# Mutations in a minibinder against the MATH domain of DDB_G0285149

The target was the MATH domain of the TNF receptor-associated factor family protein DDB_G0285149 from Dictyostelium discoideum.

Target sequence: KYSNQWVIENWMQKVIDIPNDEVTSTKRVSCPMFYFNSRKYNVSCFPNGFTPANKDYISLYLHLHEASPNINIKFSFEIVNSDPTKSIKKEKNSYFQNDKGIGWEKFAECKTINTLGEGFVVGNKLTIKFEI

Starting binder sequence: SGLKVILKYLRKIVDAIAKGEPVEGVAKKLVGAVFKYSSNDDAKHIALQLLKSVKKGNREKLLKYLNALSIMVDAKAYKYPEDIEEFIREWEMV

Predicted complex (target, then binder):
Amino acid sequence: KYSNQWVIENWMQKVIDIPNDEVTSTKRVSCPMFYFNSRKYNVSCFPNGFTPANKDYISLYLHLHEASPNINIKFSFEIVNSDPTKSIKKEKNSYFQNDKGIGWEKFAECKTINTLGEGFVVGNKLTIKFEI
Amino acid sequence: SGLKVILKYLRKIVDAIAKGEPVEGVAKKLVGAVFKYSSNDDAKHIALQLLKSVKKGNREKLLKYLNALSIMVDAKAYKYPEDIEEFIREWEMV
């Protein structure tokens, strides 16, 4: 069992990093690599979605950096709220057969997360907890 | 304090939007306040983008930058929470 948290600094700068003339950014923010049970992982976040079709959502993916791991992994992400009862947590069990990230294209709505006073963005930081 | 001046103009823009009133004059004052009282270069950048959105008449971007600037100003509020708690409550009611 592995758990950690990732504090994404300057969060609104990641959200607003979309050109003035067009919203086409699929900007990725990635946590540092970590090891668990001799396997190398990291987590990636797309503050404006993985694709333009998901522009109103935050996407989250777990990456297992192996070419052919062939393993089932149960994992969870949680976007932390200052009120713990409002945190958004999702869990799944997925088969990892390559190094492609697996997770949620539509983990949480951007408006829910990014609205002032909702308790998710605190001090211009977003905190993501993850468990494997 | 400089933070209170920035918050004053943020509130005035919100009020003007809610009433359908012109916002460019207040937006220029907001940019001035951010440049005078904030040491945060990213906040200055967002304030300029906010004013650009006002001049282009892009309401969606205006609201996005207004929210972003408000959060970025609030990022320093943990040193001075009472002023910011009042601002957050008033902002949410608009």

All structures and binding outcomes reported here were computed rather than measured.

Mutant 1. The verdict on Ser70Met was unchanged predicted binding relative to the starting design, which served as the reference until a mutant improved on it. Ser70, in binder helix 4, only grazed target Leu116. The mutant could not be placed reliably on the target, so the role of the longer side chain was unknown, and the mutation was not kept.

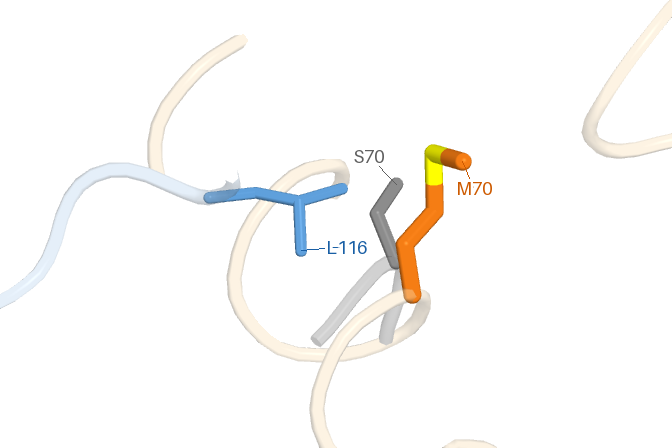
Ser70Met beside target Leu116, with the old side chain in gray, the new one in orange and the target residue in blue. In every panel, a dashed line is a polar contact in that particular model; some don't hold up in repeat predictions, and the text doesn't count them.

Mutant 2. With Ile71Val+Phe87Ile, binding was predicted to be compromised. Ile71 in helix 4 had rested against target Met12, Leu116 and Asn124, and Phe87 in helix 5 against Leu116. Shrinking both side chains may have loosened the hydrophobic cover over Leu116, but there was no dependable model of the complex to confirm this. The pair was dropped.

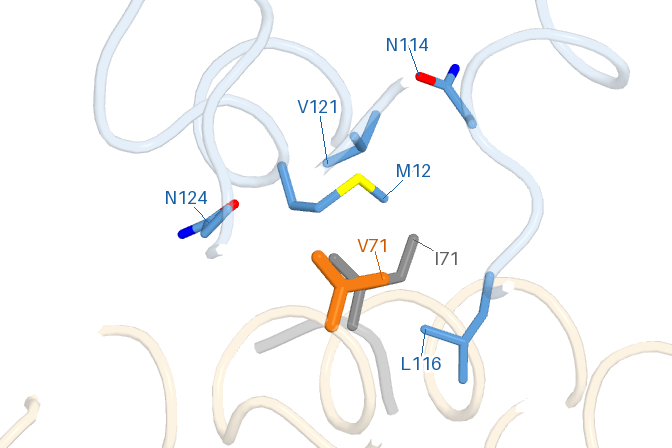
Ile71Val among target Met12, Asn114, Leu116, Val121 and Asn124.

Mutant 3. The Asp42Phe variant was predicted to bind the target worse. Asp42, in helix 3, had lain against target Gln13 and formed a hydrogen bond with it, which phenylalanine cannot do. In this background the ring presumably found nothing to offset that loss, although its placement was uncertain. The starting design remained the reference.

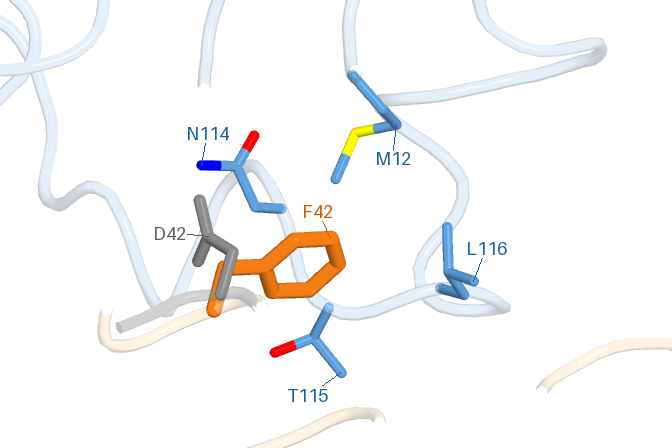
Asp42Phe with target Met12, Asn114, Thr115 and Leu116, the old binder superimposed on the new pose.

Mutant 4. The computed effect of Lys61Tyr+Ala75Tyr on binding, judged against the reference, was a reduction. In helix 4, Lys61 had brushed target Asp21 and Glu22, while Ala75 had fitted against Gly123 and Asn124. Removing a positive charge near acidic residues or crowding the Gly123 loop could each have contributed. No reliable pose distinguished these explanations, and neither mutation was kept.

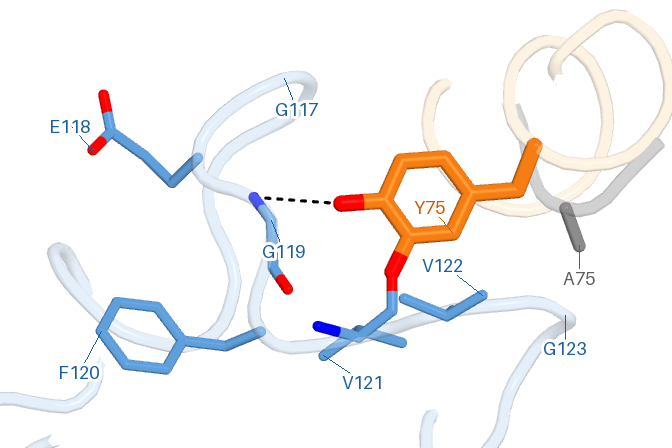
Ala75Tyr beside the target stretch from Gly117 to Gly123, the old binder overlaid on the new pose.

Mutant 5. With Met72Leu+Ala75Leu in place, the binder plausibly bound worse, according to the prediction. Met72 in helix 4 had contacted target Gln13, and Ala75 the Gly123 loop. The mutant's binding geometry was unresolved, and it was set aside. Together with mutant 4, it suggested limited room at position 75, although neither enlargement was tested alone.

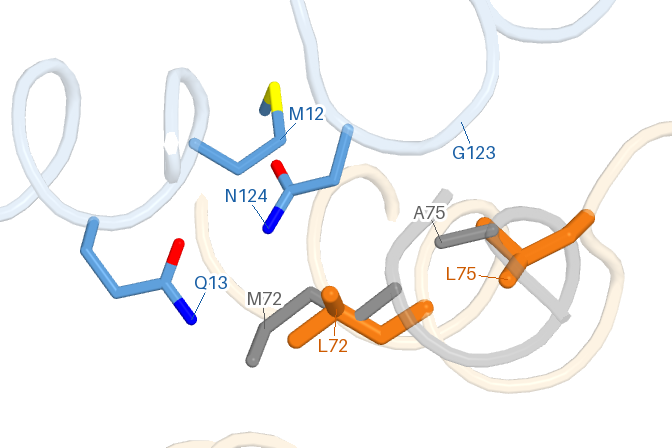
Met72Leu+Ala75Leu with target Met12, Gln13, Gly123 and Asn124.

Mutant 6. The verdict on Asp42Phe+His45Lys+Phe87Ile was greatly improved predicted binding, and this mutant became the reference. The binder shifted on the target. Phe42 gave up the hydrogen bond to target Gln13 but lay against Gln13, Ile16, Ile18 and Val23, a largely hydrophobic surface suited to an aromatic ring. Also in helix 3, Lys45 reached Ile18 and Val23, whereas His45 had made no lasting contact. Binder Ile46 moved from Ile16 to Ile18, binder Gln49 met Ile18 and Pro19, and position 87 lost its contact with Leu116. Because Asp42Phe alone had been unfavorable, the ring probably depended on one or both accompanying mutations to settle on this patch.

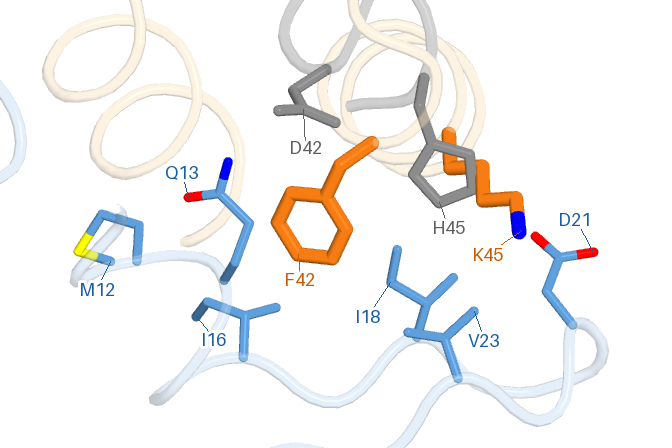
Asp42Phe+His45Lys with target Met12, Gln13, Ile16, Ile18, Asp21 and Val23.

Mutant 7. With Ile46Leu, binding was expected to be compromised relative to the new reference. Both isomers contacted target Ile18 from helix 3, but their neighbors rearranged. Binder Phe42 and Lys45 both left target Val23, the former gaining Met12 and the latter a salt bridge to Asp21. The beta-branched isoleucine may have held the helix in a better position over Val23, and it was retained.

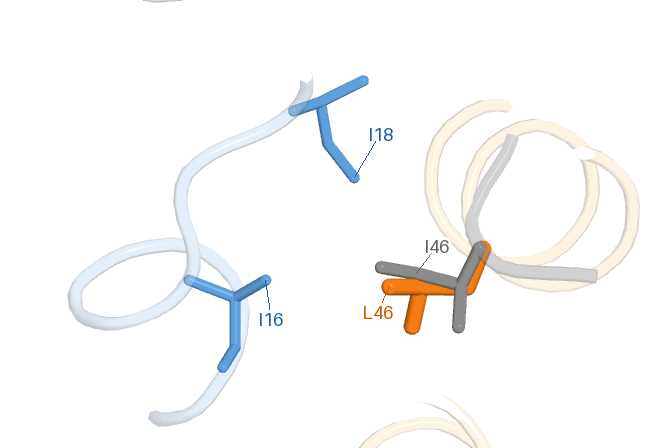
Ile46Leu next to target Ile16 and Ile18.

Mutant 8. The Tyr78Pro variant was predicted to bind about as well as the reference. Tyr78, in a binder loop, had no stable target contact, and proline only skimmed target Leu116. Binder Ala77 gained contact with Leu116 and Phe42 with Met12, while binder Asn67 lost its hydrogen bonds to the backbone of Asn114 and Leu116. The gains and losses may have cancelled, and the mutation was not carried forward.

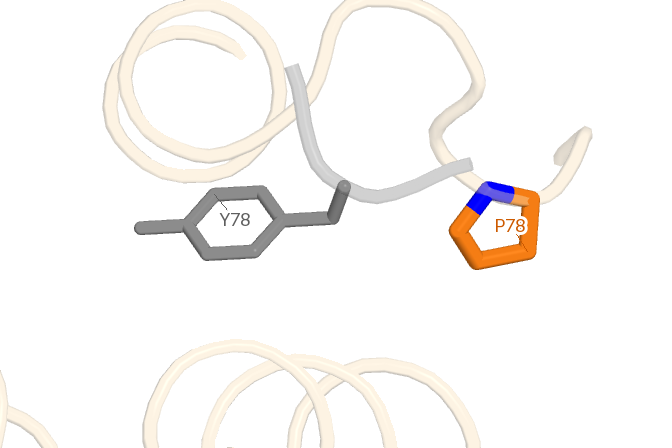
Tyr78Pro, the old binder superimposed on the new pose, with no target residue near enough to draw.

Mutant 9. The computed effect of Asp74Ile on binding was an improvement. Asp74 in helix 4 had made no persistent contact, whereas Ile74 packed against target Leu116. Nearby, binder Ala75 gained contact with target Gly123 and Asn124, and Tyr78 with Gly123. Replacing a carboxylate with a nonpolar side chain probably helped bury Leu116 and seat this end of the helix. The mutant became the reference.

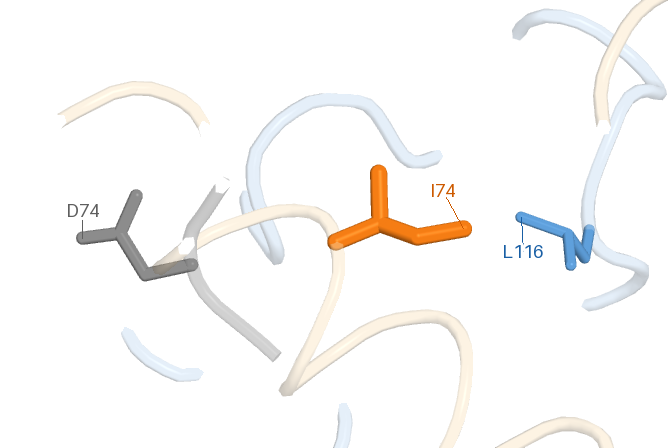
Asp74Ile and target Leu116, the old binder overlaid on the new pose.

Mutant 10. With Asn67Leu in place, the binder was predicted to bind far worse. Asn67, in helix 4, had formed hydrogen bonds to the backbone of target Asn114 and Leu116, and the leucine mutant had no well-defined pose. Mutant 8 had lost the same bonds with no net penalty, so their loss was probably only part of the cause. Placing a nonpolar group against polar backbone may have added to the cost. Asn67 was retained.

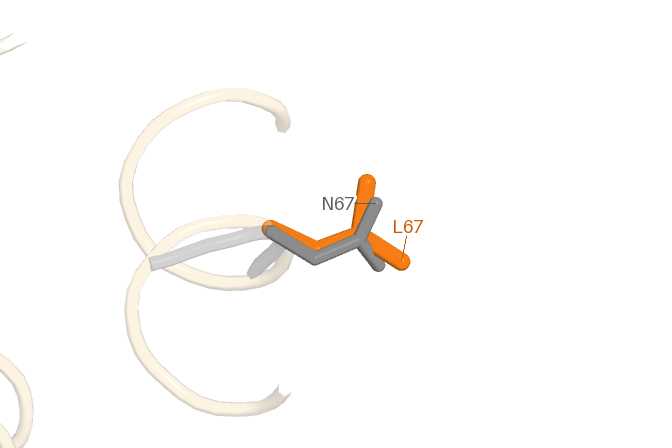
Asn67Leu, the old binder superimposed on the new pose, with no target residue within drawing range.

Mutant 11. The verdict on Gln49Phe+Ile71Val was reduced predicted binding. In helix 3, Phe49 kept contact with target Ile18 and added Pro19, but lacked the hydrogen bond that Gln49 made to Glu22 in this reference. The shorter Val71 no longer reached target Val121. Binder Phe42 also lost Ile16 and Tyr78 lost Gly123, while Lys45 gained a salt bridge to Glu22 and Asn67 touched Thr115. Both mutants containing Ile71Val had fared worse, suggesting that reach mattered there, but that mutation was never isolated. The pair was dropped.

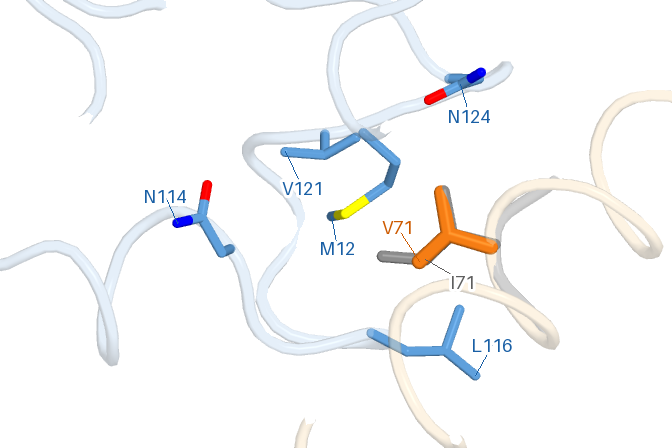
Ile71Val with target Met12, Asn114, Leu116, Val121 and Asn124.

Mutant 12. With Met93Glu, binding was expected to be essentially untouched. Neither residue at this helix 5 position engaged the target consistently, which probably explained the tolerance for a new charge. Elsewhere, binder Asn67 gained contact with target Thr115, and Tyr78 left Gly123. The reference stayed the same.

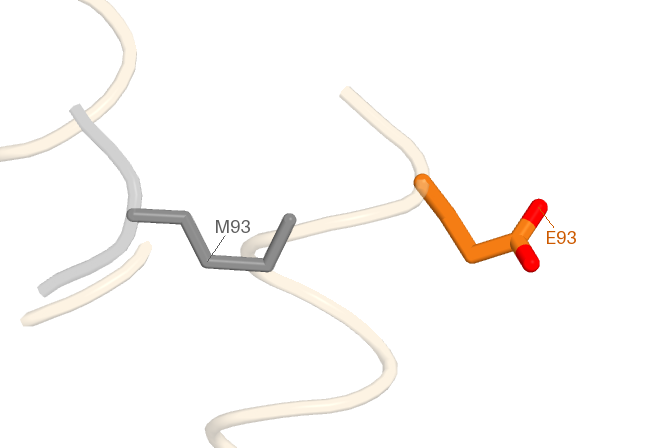
Met93Glu, the old binder overlaid on the new pose, with no target residue close enough to show.

Mutant 13. The Lys45Tyr+Lys64Arg+Ala68Val variant was predicted to bind the target far worse. Lys45 had lain on target Val23 and formed a hydrogen bond to the backbone of Glu22, while Lys64 and Ala68 in helix 4 both contacted Ile16. All three replacements were bulkier and may have crowded a close fit. Without a trustworthy pose or single mutants, the loss could not be assigned to any one of them, and none was kept.

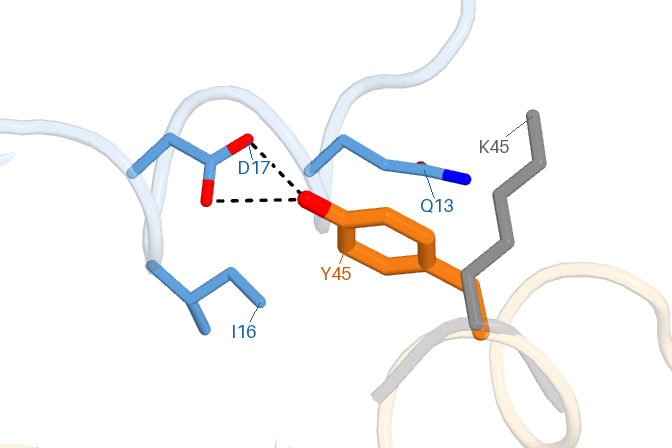
Lys45Tyr with target Gln13, Ile16 and Asp17, the old binder superimposed on the new pose.

Mutant 14. The computed effect of Asn67Phe+Ala68Glu+Tyr78Arg on binding was a large reduction. The mutations removed the amide that bonded to the backbone of target Asn114 and Leu116, put a charge where alanine had met Ile16, and replaced the ring that touched Gly123. No reliable complex emerged. The result was consistent with mutant 10, although the glutamate or arginine could also have contributed, and the reference was unchanged.

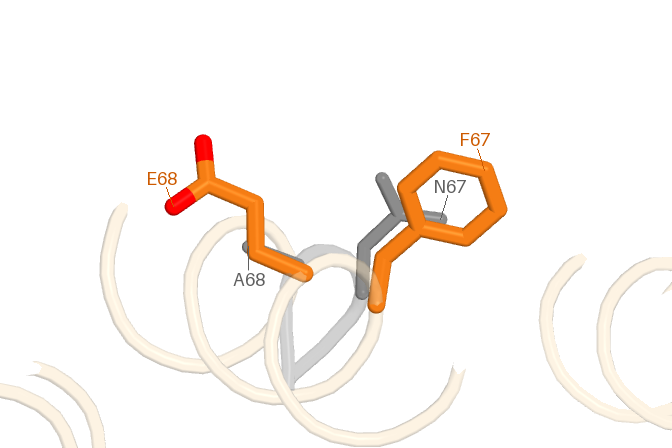
Asn67Phe+Ala68Glu, the old binder overlaid on the new pose, with no target residue near enough to draw.

Mutant 15. With Ile84Val+Glu92Lys in place, the binder plausibly bound better, according to the prediction, and it became the reference. Neither helix 5 position held a stable target contact before or after. Binder Ile88 gained contact with target Leu116, while Met72 left Gln13, Ala75 left Asn124 and Tyr78 left Gly123. Glu92 had been near target Glu118 in the starting design, so charge reversal may have helped at a distance, but the contacts did not clearly explain the gain.

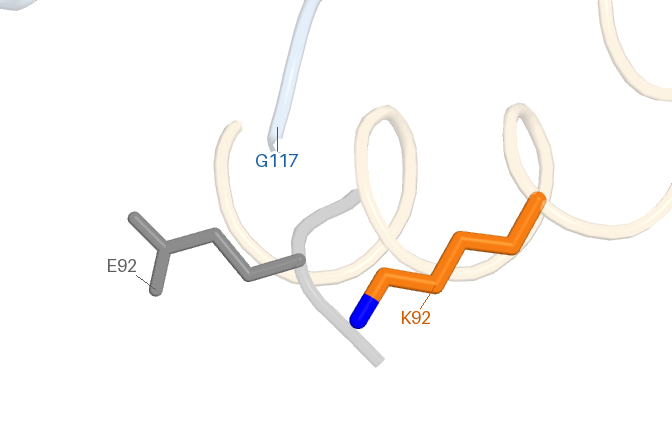
Glu92Lys and target Gly117, the old binder superimposed on the new pose.

Mutant 16. The verdict on Lys45Arg+Ile71His was unchanged predicted binding. Arg45 kept contact with target Val23 and added Ile18 and a hydrogen bond to the Glu22 backbone. His71 retained Met12, Leu116 and Val121, lost Asn124 and bonded to the backbone of Asn114. Binder Phe42 exchanged Met12 and Ile16 for Ile18, while Gln49 gained Pro19 and Met72 regained Gln13. The new interactions may only have balanced the lost packing, and the pair was not adopted.

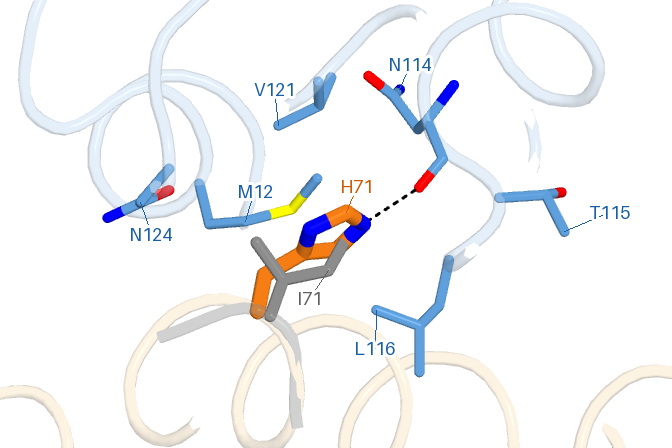
Ile71His among target Met12, Asn114, Thr115, Leu116, Val121 and Asn124.

The best design overall was mutant 15, which carried Asp42Phe+His45Lys+Asp74Ile+Ile84Val+Phe87Ile+Glu92Lys. It was predicted to bind far better than the starting design, and its interface was modelled with confidence.

Final binder sequence: SGLKVILKYLRKIVDAIAKGEPVEGVAKKLVGAVFKYSSNDFAKKIALQLLKSVKKGNREKLLKYLNALSIMVIAKAYKYPEDVEEIIREWKMV

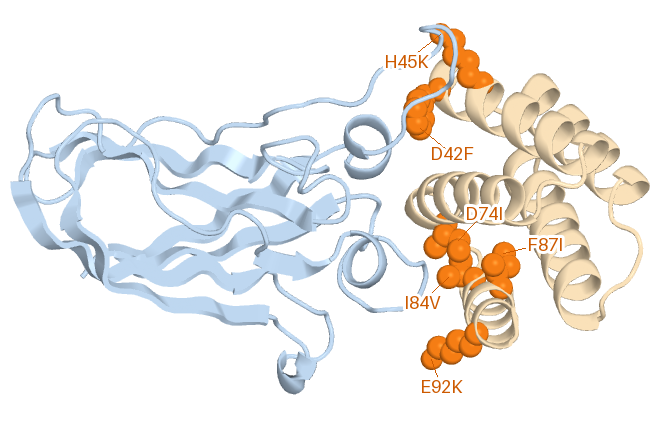
The whole final complex, with the target in pale blue, the binder in pale orange and the side chains that differ from the start as orange spheres.

The predictions favored a binder that covered two hydrophobic areas of the target. On the first, formed by target Ile16, Ile18 and Val23, they favored an aromatic Phe42, though only when it arrived with Lys45 and Ile87. Position 45 accommodated a long, positively charged side chain, position 46 preferred isoleucine to leucine, and Gln49 lay against Ile18. Binder Lys64, Tyr65 and a small Ala68 completed the packing around Ile16.

On the second area, around target Met12, Leu116 and Val121, the clearest preferences were for nonpolar isoleucine over aspartate at binder position 74 and for a polar Asn67 facing the target backbone. Position 71 appeared to need a side chain long enough to reach Val121, and binder Ile88 and Trp91 added cover over Leu116. The predictions disfavored hydrophobic replacements for Asn67. On the weaker evidence of combined mutations, they also disfavored valine at 71, tyrosine at 45, added bulk or charge at 68, and large side chains at 75.